Tuning a nanobody against an Actinomycetes NIPSNAP domain-containing protein

The nanobody covers a mostly helical surface of this NIPSNAP domain-containing protein, along with a neighbouring loop and a little of one strand. The patch mixes charged side chains with alanines, valines and prolines.

Target sequence: MFYEIRTEHARPGRGAELARYLDETVIPLHREQGMQVVGSFTGAADTVVWIRRFEDDADRERILEAVHQDPRCAAPAAAVSALTSDPAATIRLVPTAGSALR

Starting nanobody: QVQLVESGGGLVQPGGSLRLSCAASGRDFSTVSINWVRQPPGKGLEWVSGIGGRTGTTTYADSVEGRFTIIRDNDKKMVYLQMTSLKTEDTAVYYCARTEPDQFGMFYEGQGTQVTVSS

Structure prediction before any mutation:
């Protein structure tokens, strides 16, 4: 089991718009394919972060492939690219022994 | 990694037809989803059509459904956009873009190909 922090880099001034689009469209589409989305956050410099939880690499691959094959995700993927300036960054994390997230 | 280069744009009259070509190079072309996106003058990027690598499923934006056809030829590593009944609002730079399972977004590197529909 692991968490993945995904940081989206919105174009200057578009951070709030990107956050709204992720919340209203992108994250629900991922959840429909079984993704556990832990939370989403706005950050400095027009960044938007969302955190995903996976059981293992096979779980991650299965869910991401299902999203990729979903015809409803094509237009939203283009919209995200139009709102962002750089590729999203990802960091894989494992909870510490004292973490409340499991 | 798949690299994509667009061609086939031009000037056409309303009601005309045009076929855009997307030439791919690199590995794994047959498993990669390929999409056409466009940027009309003074507007943002908008999705036009897509074809799935694994599923072969074709999809179209409402504004082009019934007029455009996306076609994939895995042997030639080509994707085409056959456009018919062209309208002035179809005027845009058209890009061929790929999607990856682990990247939610459209990834394109080409200069695009200009389509201009005017009387």
């Amino acid at each position: 089991m692991f968490y993945e922090i995904r940081t989206e880099h919105a174009r200057p001034g578009r951070g709030a718009e990107l956050a709204r689009y992720l919340d209203e469209t992108v994250i629900p589409l991922h959840r429909e394919q079984g993704m556990q989305v832990v939370g989403s956050f706005t950050g400095a410099a027009d960044t938007v972060v969302w955190i995903r939880r996976f059981e293992d690499d096979a779980d991650r691959e299965r869910i991401l492939e299902a999203v990729h094959q979903d015809p409803r995700c094509a237009a939203p993927a283009a919209a995200v690219s139009a709102l962002t300036s750089d590729p999203a960054a990802t960091i894989r994390l494992v909870p510490t022994a004292g973490s409340a997230l499991r | 990694q798949v690299q994509l280069v667009e061609s086939g744009g031009g000037l056409v009259q309303p009601g005309g037809s045009l076929r855009l070509s997307c030439a791919a190079s690199g590995r794994d072309f047959s498993t990669v989803s390929i999409n056409w996106v466009r940027q009309p003058p003074g507007k943002g990027l908008e999705w036009v059509s897509g074809i799935g690598g694994r599923t072969g499923t074709t999809t179209y934006a409402d504004s082009v459904e019934g007029r455009f056809t996306i076609i994939r030829d895995n042997d030639k590593k080509m994707v085409y956009l056959q456009m018919t009944s062209l309208k002035t609002e179809d005027t845009a730079v058209y890009y061929c873009a790929r999607t990856e399972p682990d990247q939610f977004g459209m990834f394109y590197e080409g200069q695009g190909t200009q389509v201009t529909v005017s009387s």

Everything said here about structures and binding comes from computed predictions, not measurements. Numbering runs sequentially along each chain, without an antibody scheme. Every swap is in the binder, and each candidate is built on and compared with the parent sequence, the best design so far.

At the start, binder F104 sits in a largely hydrophobic pocket formed by target V26, H30, V67, C73, P76, A77 and V80. Binder W47 and M106 cover helical alanines, while T99 and P101 meet target H68.

The first candidate carries R54S, replacing an arginine that grazes target E65. The swap is predicted to be tolerated, with no gain, and is not kept. Serine finds no steady partner, and the arginine seems to contribute little here.

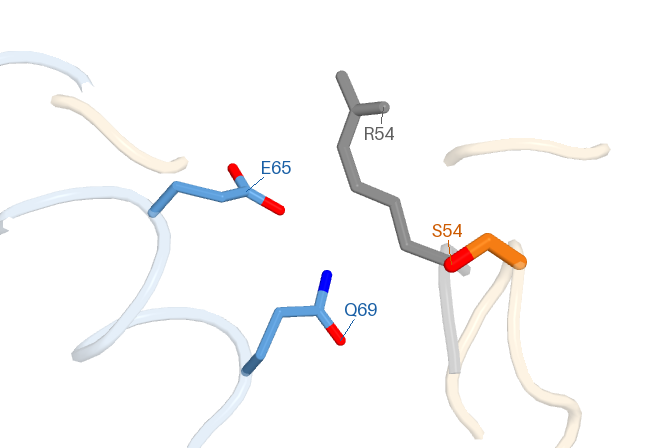
R54S near target E65 and Q69, with the old side chain gray, the new one orange and target residues blue. In every panel, a dashed line is a polar contact in that particular model; the discussion ignores those that don't recur across predictions.

P101R replaces the proline resting on target H68. Predicted affinity rises, and this becomes the parent sequence. The arginine forms salt bridges with target E61 and E65 and lies against L64, so matching this acidic helix face is the likely benefit. Binder D102 and Q103 also gain hydrogen bonds to target R6, and D102 pairs with target R60.

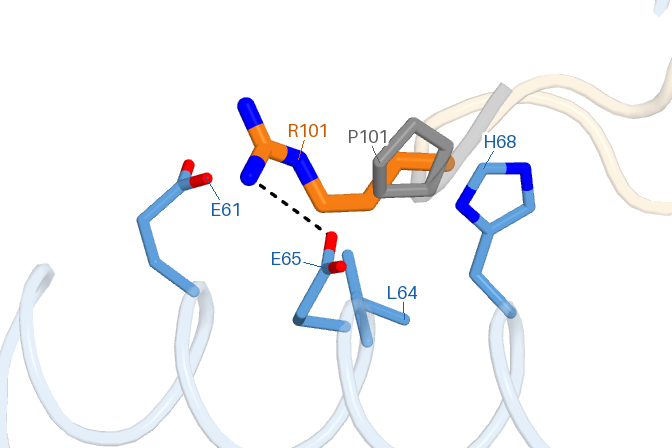
P101R with target E61, L64, E65 and H68.

R101L and F104I change both the salt-bridging arginine and the pocket phenylalanine. The candidate scores far below the parent sequence. No reliable binding pose emerges, so the cost cannot be divided between the lost charge and the lost ring.

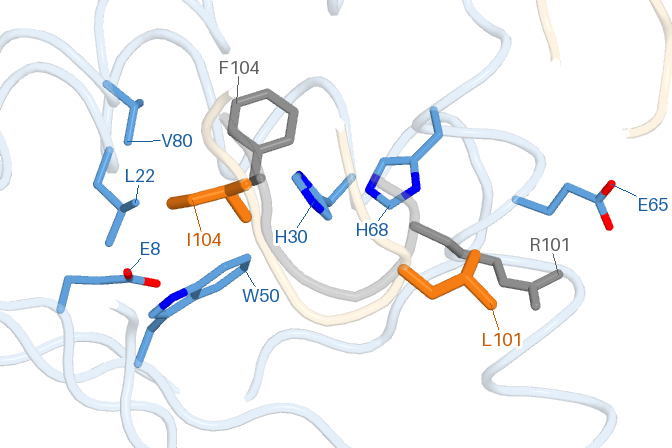
R101L and F104I with target H30, E65, H68 and V80.

T99I alters a threonine that hydrogen-bonds to target H68, and F104D alters the pocket residue. This ranks far worse, and the binder cannot be placed with confidence. Burying a carboxylate among hydrophobic groups is probably costly, though T99I may contribute.

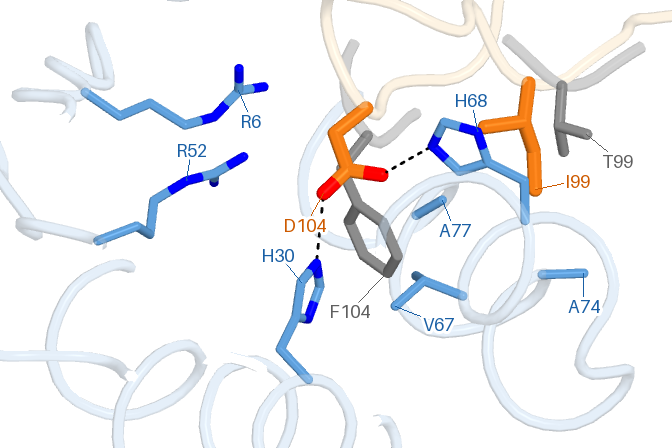
T99I and F104D with target H30, V67 and H68.

Next come R101G and D102N, at the residues paired with the target glutamates and target R60, respectively. Predicted affinity falls sharply. N102 still hydrogen-bonds to target R6 and R60, but G101 only brushes target L64, suggesting that the lost salt bridges matter.

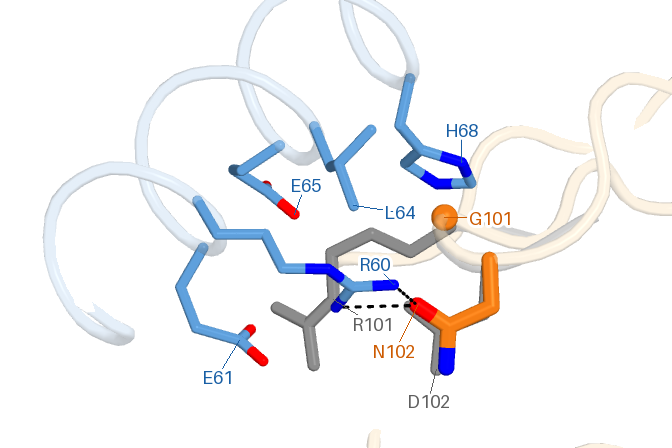
R101G and D102N with target R60, E61, L64 and E65.

R101V again replaces the glutamates' partner, while G105P changes a glycine lightly touching target A77 and S81. The pair is predicted to be severely damaging and yields no dependable pose. Valine cannot form salt bridges, and proline may distort the loop.

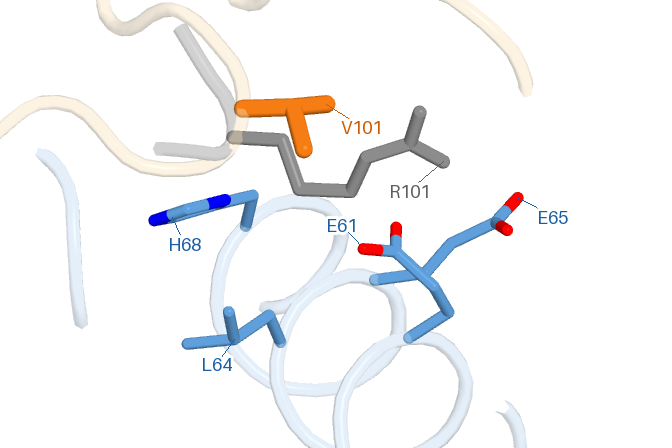
R101V with target E61, L64, E65 and H68.

G105I changes that glycine near target A77 and S81 on its own. It ranks lower. Isoleucine adds packing against target V80 and S81, while binder Q103 loses a hydrogen bond to target R6. The contacts do not clearly explain the drop, though branching close to the backbone may suit this loop poorly.

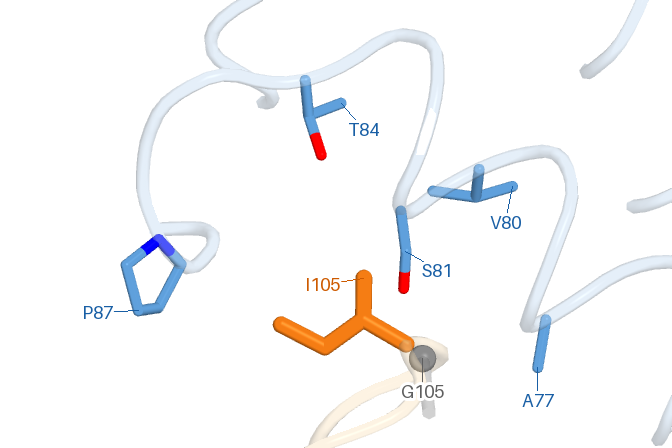
G105I with target A77, V80 and S81.

R101F and D102W put aromatics at the two positions that pair with target E61, E65 and R60. The result scores far below the parent sequence, with no trustworthy pose. Bulky neutral rings are presumably a poor match for this charged patch.

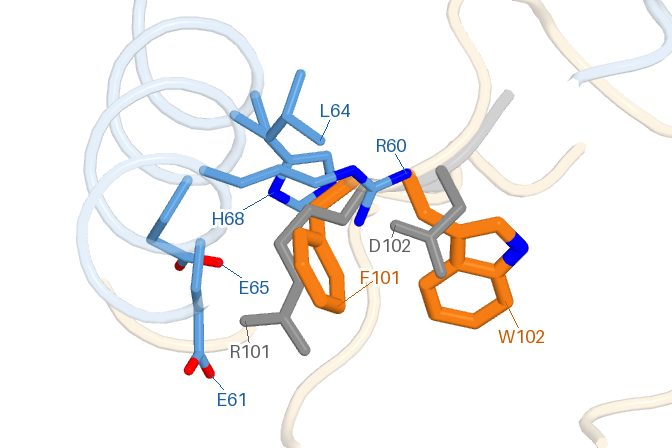
R101F and D102W with target R60, E61 and E65.

S33L replaces a serine skimming target Q69, and F104Q replaces the pocket ring. Predicted affinity falls steeply, and the binder's placement is uncertain. A polar amide probably fits the pocket badly, although its effect is not isolated.

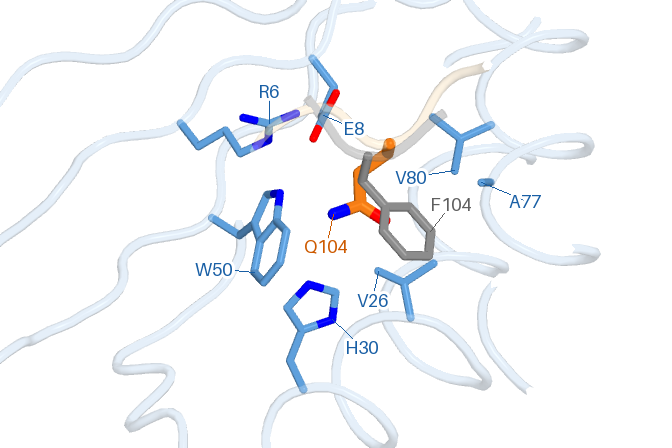
F104Q with target V26, H30, A77 and V80.

Q103Y and F104Y replace a glutamine that hydrogen-bonds to target R6 and the A88 backbone, plus the pocket residue beside it. This candidate ranks much lower. Without a reliable pose, either the lost glutamine bonds or an ill-fitting hydroxyl in the pocket could be responsible.

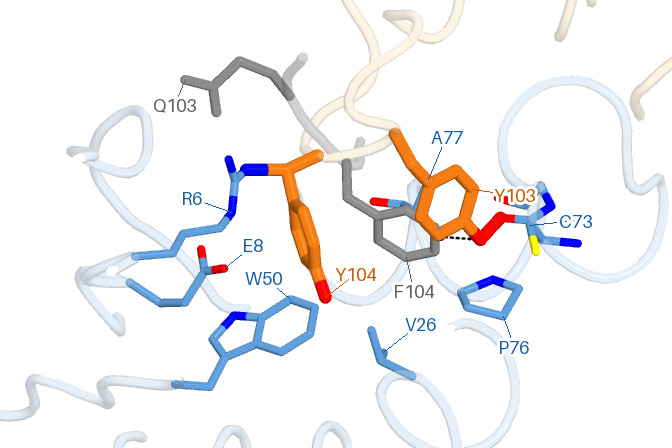
Q103Y and F104Y with target R6, V26, C73 and P76.

T57A changes a residue with no steady contact, and M106L changes the methionine lying over target A74, A77 and A78. Together they are predicted to be strongly damaging. Leucine keeps the backbone hydrogen bond to target S81 but misses A74, and binder T99 loses its backbone bond to target H68. These small changes hardly explain so large a drop.

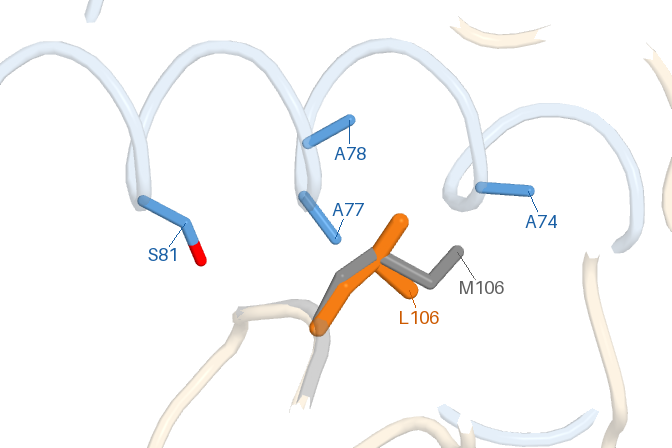
M106L with target A74, A77, A78 and S81.

R101K and M106L make conservative changes at the target glutamates and the alanine patch. The candidate ranks worse. Lysine keeps both salt bridges, and leucine again misses target A74. Either leucine carries a cost or positive charge alone does not reproduce arginine.

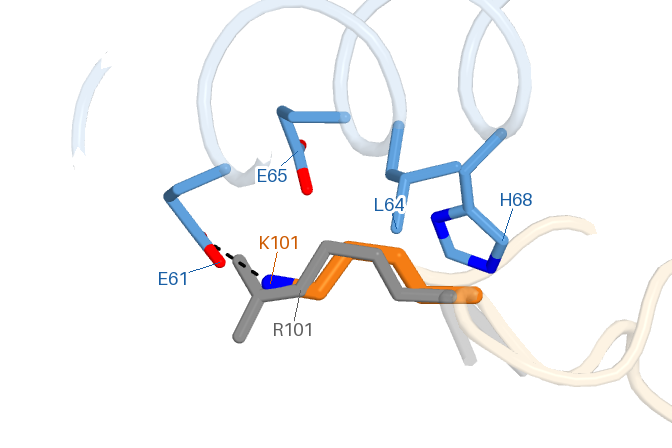
R101K with target E61, L64, E65 and H68.

E100S, at a glutamate just grazing target H68, comes with F104I in the pocket. Predicted affinity falls. S100 remains marginal, while I104 reaches only target W50 and V80, so an underfilled pocket is the likelier cause.

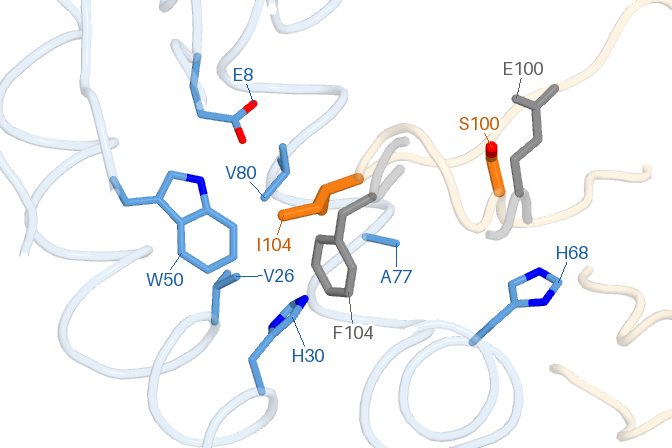
E100S and F104I with target W50, H68 and V80.

G105R and M106I change the glycine near target S81 and the methionine on the alanines. The candidate scores level with the parent sequence and is not kept. R105 hydrogen-bonds to target T84 and rests on P87, perhaps offsetting losses elsewhere. I106 misses target A74 just as leucine does, so that contact seems dispensable.

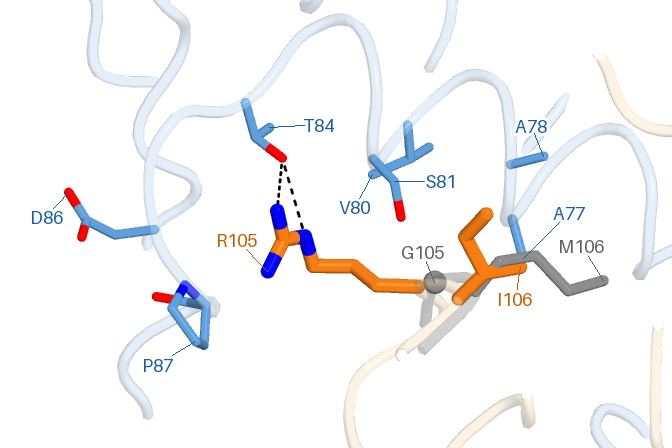
G105R and M106I with target A77, A78, T84 and P87.

R101P and D102Y restore the original proline opposite the target glutamates and replace the partner of target R60. This ranks lower. Proline returns to target H68 and tyrosine leans on target L64, packing that apparently cannot make up for the salt bridges.

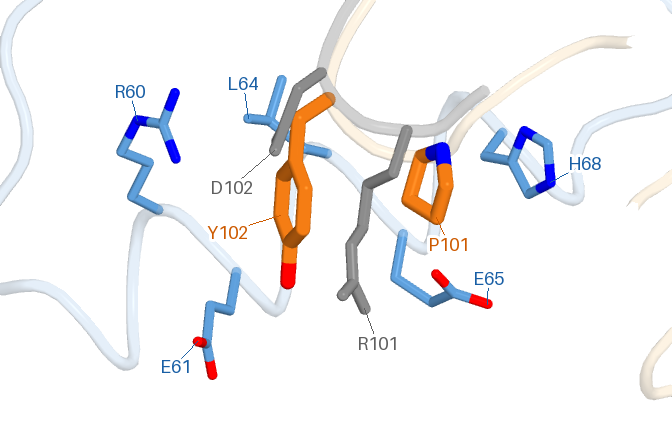
R101P and D102Y with target R60, E61, L64 and H68.

R101L and G105F put hydrophobic groups in place of the salt-bridging arginine and the glycine by target S81. Predicted affinity falls a long way. L101 contacts target L64, E65 and H68, and F105 contacts target S81, D86 and P87. The salt bridges at 101 and hydrogen bonds from binder T99 and Q103 disappear, which probably outweighs the new packing.

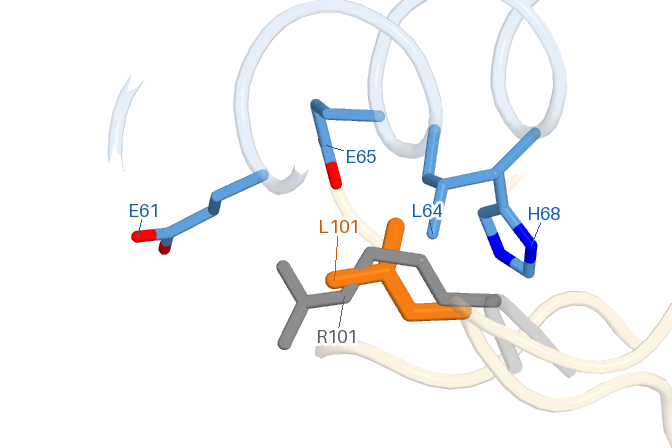
R101L with target E61, L64, E65 and H68.

S33N and G105R enlarge two residues with only glancing contacts, the first to target Q69 and the second to A77 and S81. The pair is predicted to be advantageous, and both enter the parent sequence. N33 hydrogen-bonds to the backbone and side chain of target H68, taking over from binder T99. R105 lies along target S81 and bonds to T84. Both plausibly help by reaching polar partners, but neither is tested alone.

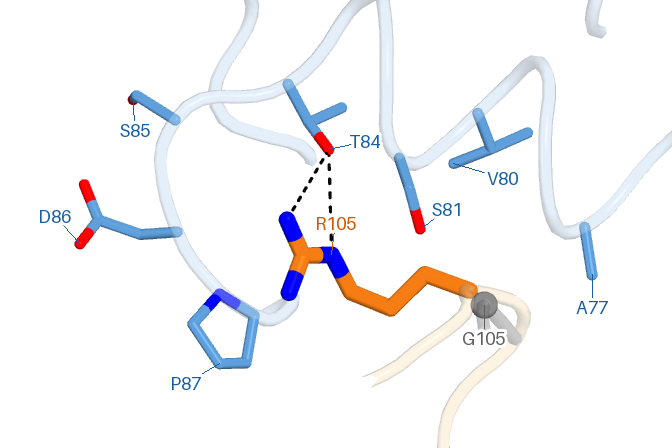
G105R with target V80, S81, T84 and P87.

I34M and G52V change two positions without steady target contacts. The candidate scores above the parent sequence, and both swaps carry forward. M34 stays off the target, whereas V52 settles against target Q69 and P71, joined there by binder R54 and T57. This broader packing may explain the gain, which comes despite binder D102 losing its salt bridge to target R60. An indirect effect of M34 remains possible.

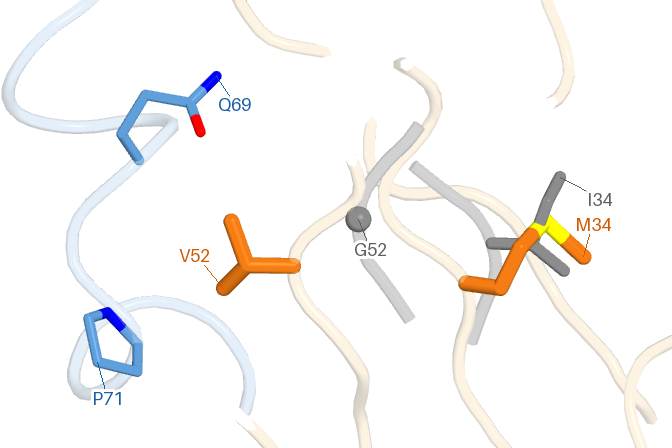
I34M and G52V with target Q69 and P71.

F104L alone exchanges the pocket ring for a smaller aliphatic side chain. It ranks far worse. Leucine retains only target V26 and V80, and neighbouring binder Q103 loses its hold on target P87 and A88. Hydrophobicity alone appears insufficient without the ring's size and shape.

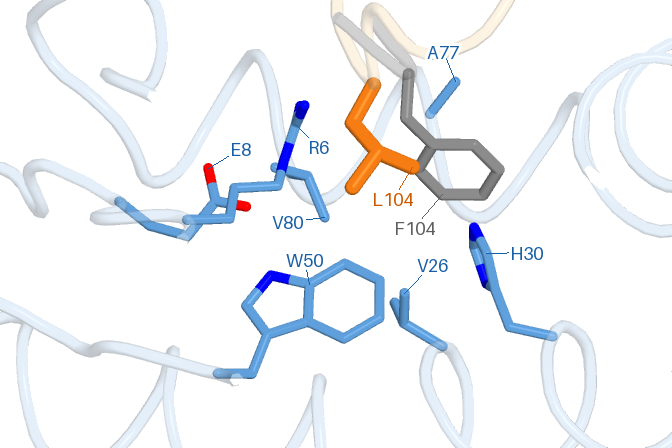
F104L with target V26, H30, A77 and V80.

The best design overall combines S33N, I34M, G52V, P101R and G105R, and its predicted affinity is far above that of the start, with a confidently modelled interface.

Final sequence: QVQLVESGGGLVQPGGSLRLSCAASGRDFSTVNMNWVRQPPGKGLEWVSGIVGRTGTTTYADSVEGRFTIIRDNDKKMVYLQMTSLKTEDTAVYYCARTERDQFRMFYEGQGTQVTVSS

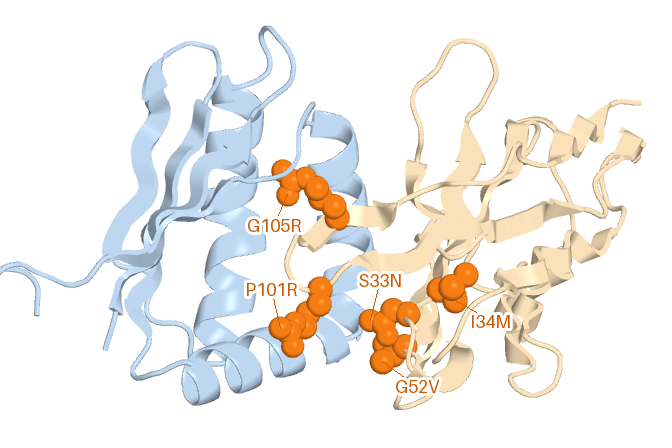
The final complex, with the target pale blue, the binder pale orange and side chains that differ from the start as orange spheres.

Against this target, the predictions favor phenylalanine at binder position 104 to fill the hydrophobic pocket, and arginine at 101 to pair with target E61 and E65. These two have the clearest support from single swaps. Between them, the best design keeps D102 and Q103, whose backbones bond to target R6, and it retains M106 over the helical alanines.

Around that core, paired swaps favor asparagine at 33 for target H68, valine at 52 for target Q69 and P71, and arginine at 105, which in the final model reaches target T84 and E8. The predictions argue against replacing F104, even with leucine, and against removing the positive charge at 101 or putting isoleucine at 105. Proline or phenylalanine at 105 and leucine at 106 also look unfavorable, though they appear only alongside other swaps.